# An antibody Fv against ribosomal protein L17

The target is 50S ribosomal protein L17 from the Parcubacteria group.

Target sequence: MPYNAQTSKLKRARNQRRALLKSLAANMILHKKICTTETKAKSVRPFVERLISVAKKDSVASRRYAARFLPKNVVTALHTVAAGYHERKGGYTRIVKTISRRRDNTRMAFIEFI

Starting design, numbered sequentially along each chain: VH: QVQLQESGPGLVKPSETLSLTCTVSGFSASDYSLHWVRQAPGKGLEWLGVILPSGFTDYNTPFTSRLTISVDTSKNQFSLKLSSVTAADTAVYYCARNYDNYFLHWGQGTLVTVSS VL: EIVLTQSPDFQSVTPKEKVTITCRASQSVVNWLHWYQQKPDQSPKLLIKHATTLQSGIPSRFSGSGSGTDFTLTINSLEAEDAATYYCQQHFNRPLTFGQGTKLEIK

Structure prediction before any mutation:
């Protein structure tokens, strides 16, 4: 029988990473500011920035795109946030490093909308 | 340079439609979301609704059946229509431009009185 | 709907005194809370954006603090021209809502 354990492990890891990014983005959009590891903040920023860029011109297409990644209530919140950024061309978020660390000494940061 | 100016009739009879225009300058009506806010005499501010550059509208719950917000980009104008008015709709009506999700620029406001 | 409750509704204040106005939200608005000043027969004027950021052209005696559900507008040394009604406003979610207002008068 072909061994597929490595393929299943890689698929599971990829799915977990995608779910993490979706969850971080949803929390960011709902709460407008989150505290997470610096690595996670840097990973989620380009995803959130793209979501905002698409949502700035609210349409059936923009909502359908966002719905691929976000629950319905978060799609609504995304379009609320994005409505204010029409003139901005990127730069909707910032990462602010904090002196706080987890117990394992991992660097923490805030990611927030401008 | 950014300016908003509300205009329309100051007196509207009960059960009729209140109709207002917000004329804007210093920016294109096609580029920004525009909000309507009202204030009954001696009372606080009440958000009525918004129109986005896409034409999408969202209205405060009490007004969903009576309120229409629209835009005419060729005239750089936004419009508000509120049907079936009563004395409770007597207020100063403001338009305000959304930028970075706060209201820096407001119109001067126009008083609409609903009376027989 | 996010309800904003201001306190006090009314305050009569002596010039040069420190004035504190509070705004409580029924659920977190993070820092999407703005403060406006309104004088009679005028449009609202933005004072503080995003809870703490002083708008350009507003005197430094005005400051804002708080995040989440509890917010404060402070006038450090009240001037006669500060007699007005003050509103907090949330832009966290639609419907957008305002506090009921705080009227300040000068003694």
């Amino acid at each position: 029988m072909p061994y597929n354990a490595q393929t299943s492990k890689l698929k599971r890891a990829r799915n977990q990473r995608r779910a993490l990014l979706k969850s971080l983005a949803a929390n960011m959009i709902l709460h407008k500011k989150i505290c997470t590891t610096e690595t996670k903040a840097k990973s989620v920023r380009p995803f959130v920035e793209r979501l905002i860029s698409v949502a700035k011109k609210d349409s059936v297409a923009s909502r359908r795109y966002a719905a691929r990644f976000l629950p319905k209530n978060v799609v609504t919140a995304l379009h609320t946030v994005a409505a204010g950024y029409h003139e901005r061309k990127g730069g909707y978020t910032r990462i602010v490093k904090t002196i706080s660390r987890r117990r394992d000494n991992t660097r923490m940061a805030f990611i927030e909308f401008i | 340079q950014v300016q908003l100016q509300e205009s329309g009739p100051g007196l509207v009879k009960p059960s009729e439609t209140l109709s207002l225009t917000c004329t804007v300058s210093g920016f294109s009506a096609s580029d920004y979301s525009l909000h309507w806010v009202r204030q009954a005499p001696g009372k606080g501010l009440e958000w009525l609704g918004v129109i986005l550059p896409s034409g999408f509208t969202d209205y405060n719950t009490p007004f969903t059946s009576r309120l229409t917000i629209s835009v005419d980009t060729s005239k750089n104008q936004f419009s508000l229509k509120l049907s079936s008015v009563t004395a409770a709709d007597t207020a100063v009506y403001y338009c305000a431009r959304n930028y970075d999700n706060y209201f820096l620029h407001w119109g001067q406001g126009t008083l609409v009185t609903v009376s027989s | 709907e996010i309800v904003l409750t201001q306190s006090p509704d009314f305050q009569s204040v002596t010039p040069k005194e420190k004035v504190t106005i509070t705004c409580r939200a029924s659920q977190s608005v993070v820092n999407w809370l703005h403060w406006y000043q309104q004088k009679p027969d005028q449009s609202p004027k933005l004072l503080i954006k995003h809870a703490t950021t002083l708008q350009s052209g507003i005197p430094s005696r005005f400051s804002g603090s708080g995040s989440g559900t509890d917010f404060t507008l402070t006038i450090n040394s009240l001037e006669a021209e500060d007699a007005a009604t003050y509103y907090c406003q949330q832009h966290f979610n639609r419907p957008l809502t305002f506090g009921q207002g705080t009227k300040l008068e000068i003694k």

All structures and outcomes described here are computed predictions, and none has been tested experimentally.

## CDR-H3 and CDR-L1

The first step combines VH D100->I in CDR-H3 with VL W32->G in CDR-L1. The aspartate forms a salt bridge with target R88 and a backbone hydrogen bond with target G84, while the tryptophan lies against target K32, V81 and F113. Together, the swaps are predicted to be very harmful, and the Fv can no longer be placed reliably. Removing the broad tryptophan ring is a plausible cause, but this step cannot separate the two effects. The starting design remains the current lead.

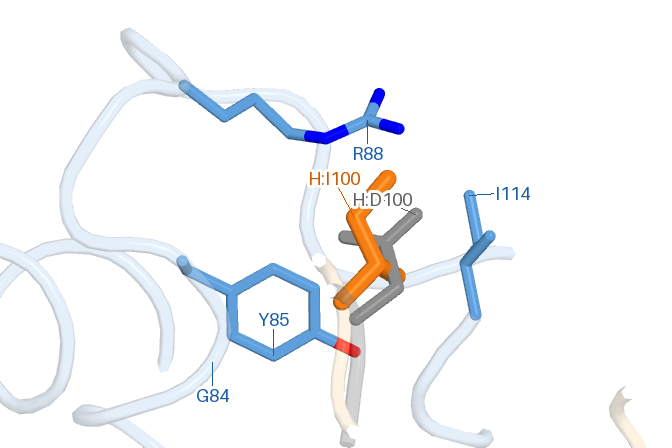
VH D100->I near target G84, Y85 and R88, with the old side chain in gray, the new one in orange and target residues in blue. In every panel, a dashed line is a polar contact in that particular model; the description keeps to bonds found in a majority of the models.

The second step is VH N101->W, replacing a CDR-H3 asparagine that hydrogen bonds to the backbone of target V81 and G84. This is predicted to be strongly harmful. No dependable binding arrangement emerges, perhaps because an indole is too bulky to sit so close to the target's main chain. The asparagine stays.

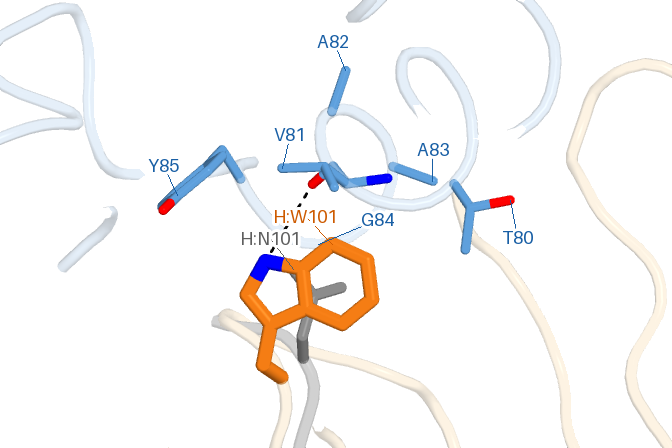
VH N101->W beside the target segment from T80 to Y85.

## CDR-H1 and CDR-H2

In CDR-H2, VH S54->E replaces a serine that rests against target D58 and hydrogen bonds to its backbone. The swap is predicted to be very harmful and is dropped. Its contacts are uncertain, but glutamate may be too long for the site, and it brings a negative charge toward an aspartate.

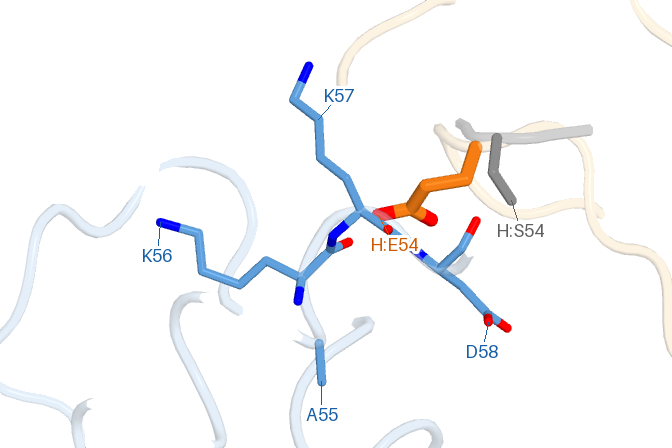
VH S54->E near target K56, K57 and D58, with the variant laid onto the earlier design's pose.

The next swap, VH S33->N, alters a CDR-H1 serine that only grazes target A83. It is predicted to be highly harmful, leaving the position of the Fv unresolved. A residue with so little contact may still need to be small, either to fit or to preserve the shape of its loop. Serine is retained.

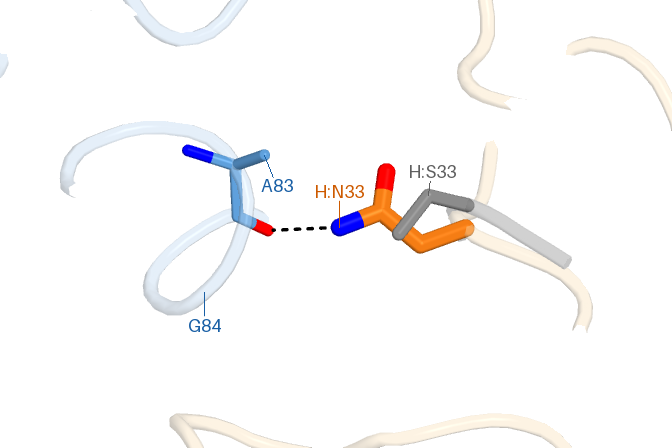
VH S33->N beside target A83 and G84.

VH F56->E exchanges a CDR-H2 ring lying against target D58 for a carboxylate. The change is predicted to be harmful. The glutamate forms a salt bridge with target R63 but also sits close to the like charge of target D58. Repulsion and lost ring packing probably outweigh the new bridge, and the current lead is unchanged.

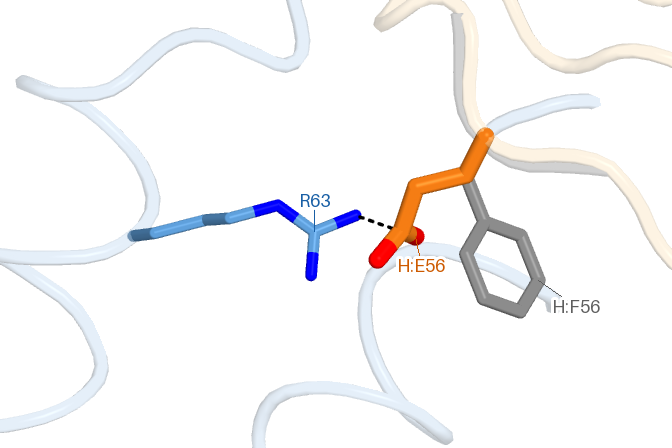
VH F56->E and target R63, with the old binder laid onto the new pose.

In CDR-H1, VH D31->T replaces a residue that meets target H86 through both packing and a backbone hydrogen bond. This swap is predicted to be harmless, leaving the design about level with the current lead. Threonine still touches the histidine but lacks the hydrogen bond, which suggests that neither that bond nor the charge is essential. The swap is not carried forward.

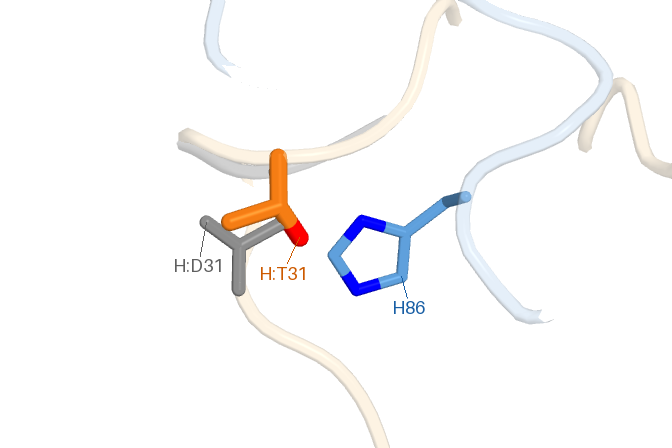
VH D31->T and target H86, with the old binder laid onto the new pose.

VH S33->D returns to the serine at the edge of target A83. Aspartate is predicted to be very harmful here, and no trustworthy complex results. Since neutral asparagine fares similarly, added bulk or loss of the serine hydroxyl is a likelier explanation than charge alone. The serine stays.

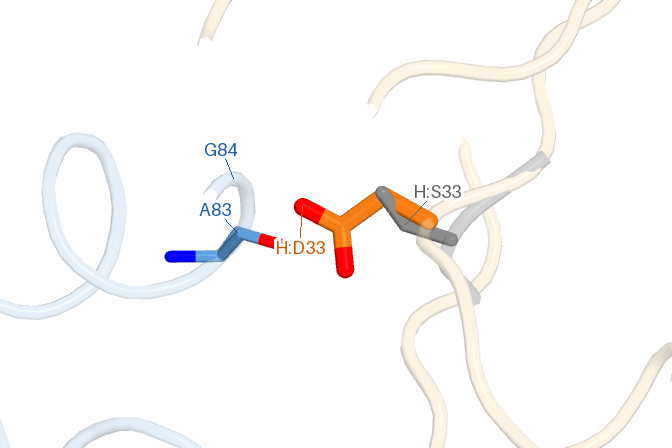
VH S33->D near target A83 and G84, with the variant superimposed on the earlier design's pose.

VH F56->Y adds a hydroxyl to the ring that contacts target D58. The addition is predicted to be severely harmful and is discarded. There are no reliable contacts to explain so large an effect, although the site may have no room for a polar group at the ring's tip.

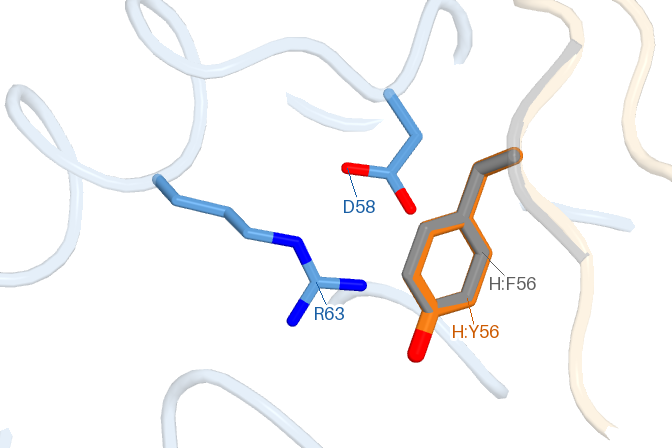
VH F56->Y near target D58 and R63, with the variant laid onto the earlier design's pose.

## The VL loops and CDR-H2

The ninth step pairs VH S54->M with VL R94->Y in CDR-L3. The serine hydrogen bonds to the backbone of target D58, and the arginine lies against target T80. The pair is predicted to be harmful. Methionine touches target D58 and S59 without the hydrogen bond, while tyrosine maintains contact with target T80. Elsewhere, VH L52 reaches target H79, but the hydrogen bonds from VH D31 to target H86 and from VH N101 to target G84 disappear. The added packing seems not to repay the lost polar contacts. Neither swap can be blamed alone, and neither is kept.

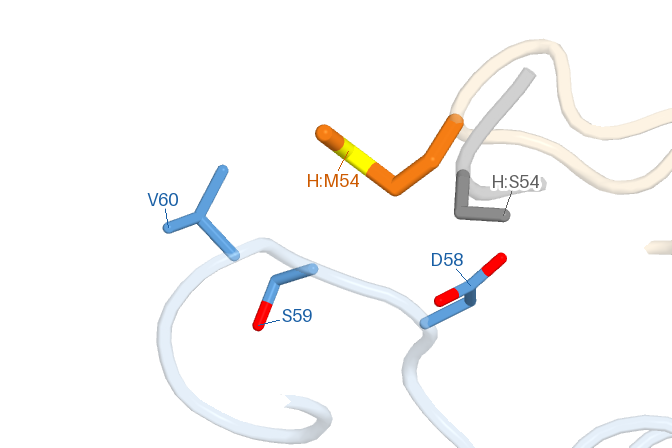
VH S54->M near target D58, S59 and V60, with the old binder laid onto the new pose.

VL W32->M changes only the tryptophan that spans target K32, V81 and F113. It is predicted to be harmful, and the placement of the Fv becomes uncertain. Methionine is hydrophobic, but its narrow, flexible chain probably cannot cover the same surface as a flat indole. The current lead keeps tryptophan.

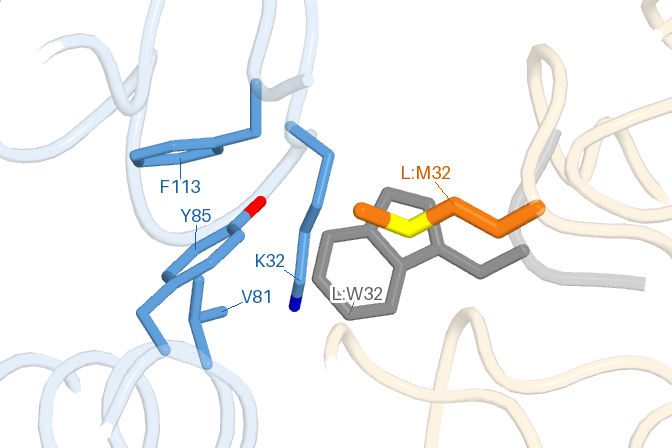
VL W32->M among target K32, V81, Y85 and F113.

VH S54->D then comes together with VL N93->Y. The serine bonds to the backbone of target D58, whereas the CDR-L3 asparagine only brushes target K32. This combination is predicted to be very harmful and yields no credible arrangement. An acid beside target D58 could be repelled, though the much larger residue in VL may also contribute. Both swaps are dropped.

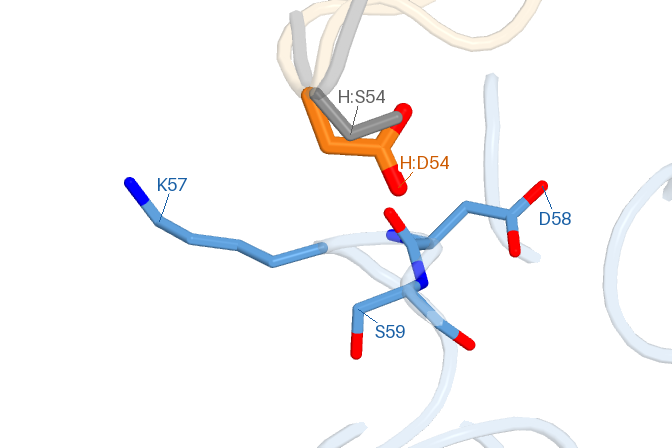
VH S54->D near target K57, D58 and S59, with the variant superimposed on the earlier design's pose.

The following step joins VH F56->E to VL N93->I, altering the ring against target D58 and the asparagine at the fringe of target K32. The result is predicted to be strongly harmful, with no interpretable interface, and is set aside. Because the glutamate alone costs less, isoleucine appears to add to the damage in this background, possibly because its branched side chain distorts CDR-L3.

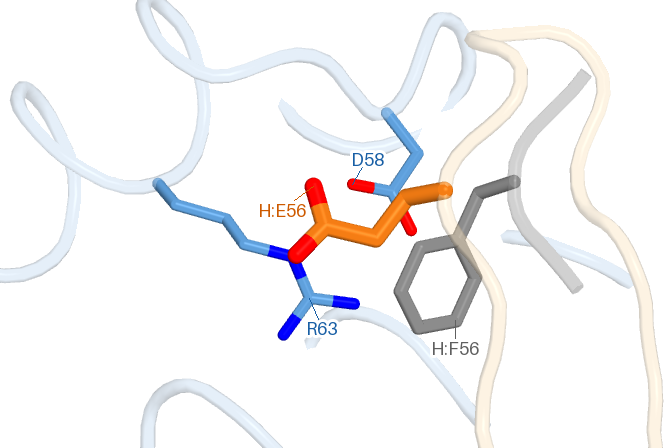
VH F56->E beside target D58 and R63.

In CDR-L1, VL V30->N puts an amide in place of a valine that rests on target K33. It is predicted to be very harmful, and the complex is too uncertain to inspect. The carbon stem of a lysine offers a nonpolar surface, which may suit valine better than asparagine. The starting design is still the current lead.

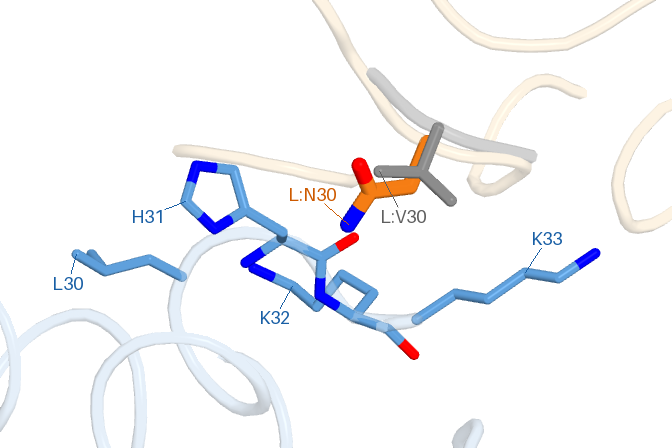
VL V30->N near target L30 to K33, with the variant laid onto the earlier design's pose.

## The target's T80 helix and D58 loop

VH L52->F enlarges a CDR-H2 leucine that contacts target D58. This swap is predicted to be helpful and enters the current lead. The phenylalanine lies against target T80 and A83, while VH S54 gains a backbone hydrogen bond to target D58 and contact with target S59. The ring probably finds a better partner in the helix's methyl groups than leucine has in an aspartate, and it may also help seat the rest of the loop.

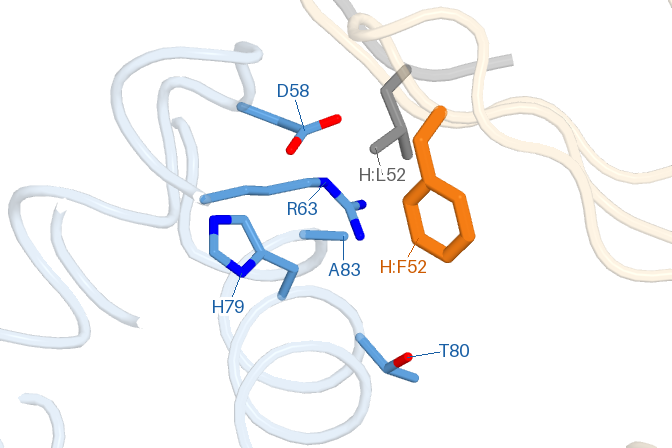
VH L52->F with target D58, R63, H79, T80 and A83.

The next step makes adjacent swaps, VH D100->G and VH N101->H. The aspartate provides the salt bridge to target R88 and a backbone bond to target G84, and the asparagine bonds to the backbone of target V81 and G84. Jointly they are predicted to be helpful, so both are carried forward. Histidine keeps the bond to target V81 and fits against target V81, G84 and Y85. Glycine only skims target G84, and the salt bridge is gone, as is the packing of VH D31 with target H86 and of VH F52 with target A83. A more flexible backbone may let the imidazole settle against the end of the helix, but neither swap is tested alone.

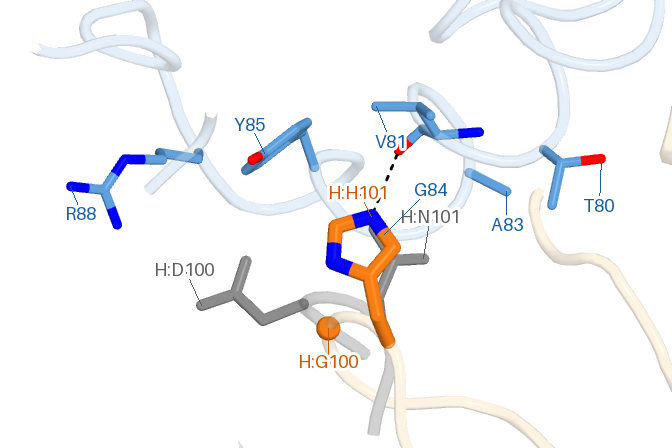
VH D100->G and VH N101->H near target V81, G84, Y85 and R88.

VH S54->K replaces a serine that now hydrogen bonds to target D58 through both backbone and side chain and also touches target S59. Lysine is predicted to be highly harmful and is not kept. It lies along target K57, D58 and S59, and VH D31 gains a salt bridge with target K57, but the serine's hydrogen bonds are lost. With acidic, nonpolar and basic replacements all appearing in poorer designs, the site seems to call for a small hydrogen-bonding residue more than for any particular charge.

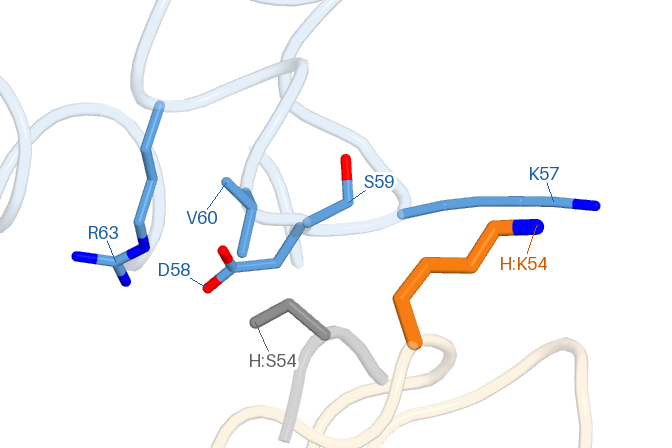
VH S54->K beside target K57, D58, S59 and R63.

VL R94->L changes an arginine that, in the current lead, makes only glancing contact with target T76 and T80. The swap is predicted to be helpful and is adopted. Leucine packs against target T80, and VH N98 gains a hydrogen bond to the backbone of target A83. A compact nonpolar side chain likely suits this face of the helix better than a long charged one with no salt bridge to the target.

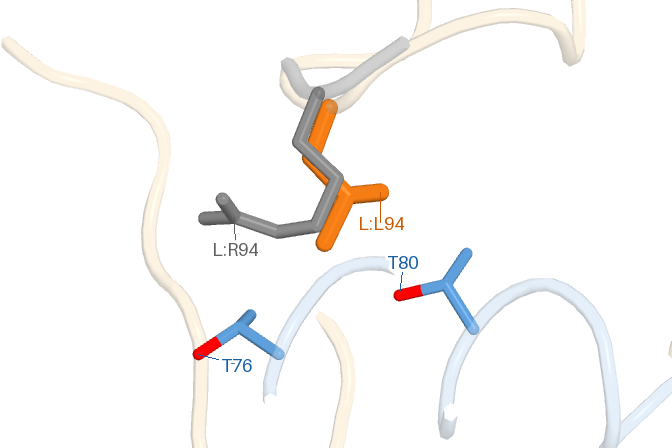
VL R94->L beside target T76 and T80.

VH H101->Y replaces the histidine that bonds to the backbone of target V81 and lies against target V81, G84 and Y85. Tyrosine is predicted to be very harmful, so histidine stays. The new residue preserves the bond to target V81 and adds one to target Y85, but no longer covers target G84. Farther away, VH F52 leaves target T80, VH S54 loses its backbone bond to target D58, and VH N98 loses its bond to target A83. The longer ring may push the other VH contacts out of register, consistent with the earlier result for tryptophan.

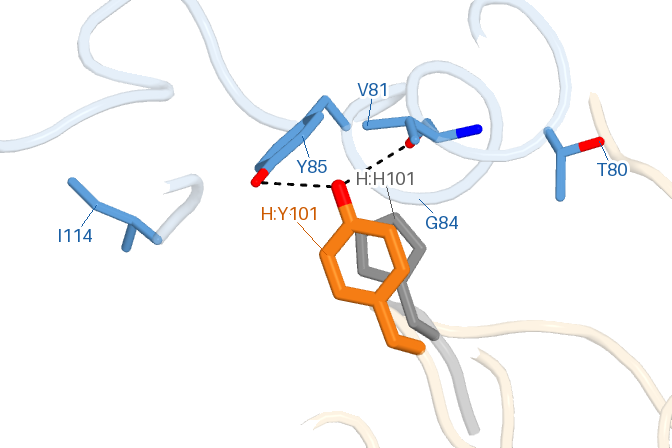
VH H101->Y among target T80, V81, G84 and Y85.

## The interface as a whole

The best design overall carries VH L52->F, VH D100->G, VH N101->H and VL R94->L. It is predicted to be far better than the starting design, and its interface is modelled with confidence.

Final design: VH: QVQLQESGPGLVKPSETLSLTCTVSGFSASDYSLHWVRQAPGKGLEWLGVIFPSGFTDYNTPFTSRLTISVDTSKNQFSLKLSSVTAADTAVYYCARNYGHYFLHWGQGTLVTVSS VL: EIVLTQSPDFQSVTPKEKVTITCRASQSVVNWLHWYQQKPDQSPKLLIKHATTLQSGIPSRFSGSGSGTDFTLTINSLEAEDAATYYCQQHFNLPLTFGQGTKLEIK

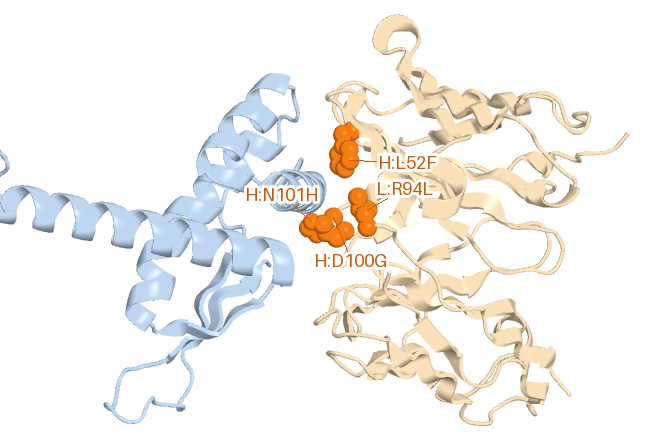
The whole final complex, with the target in pale blue, the binder in pale orange and the side chains that differ from the start as orange spheres.

The predictions favor a binder that meets the target's T80 to Y85 segment with nonpolar packing and hydrogen bonds to the backbone. Phenylalanine at VH 52 and leucine at VL 94 cover target T80, while VH N98 bonds to target A83. At VH 101, a medium-sized hydrogen-bonding residue is preferred, with histidine next to glycine at VH 100 the best combination tried. The salt bridge to target R88 appears dispensable in that setting.

On one flank, the predictions favor serine at VH 54 for bonding to target D58 and R63, and phenylalanine at VH 56 against target R63. On the other, they favor the broad ring of VL W32 over target K32, V81 and F113, and the nonpolar VL V30 against target K33. VL F92 also contacts target H31 and K32, and VH Y32, R97 and Y99 surround target E87 with polar interactions, although no step tests these positions.

VH 31 is predicted to tolerate threonine. The changes to avoid are larger residues at VH 33 or VH 54, tyrosine or tryptophan at VH 101, polar replacements at VH 56 or VL 30, and loss of the ring at VL 32. A new salt bridge or hydrogen bond does not by itself make a better predicted design when it disturbs the contacts around it.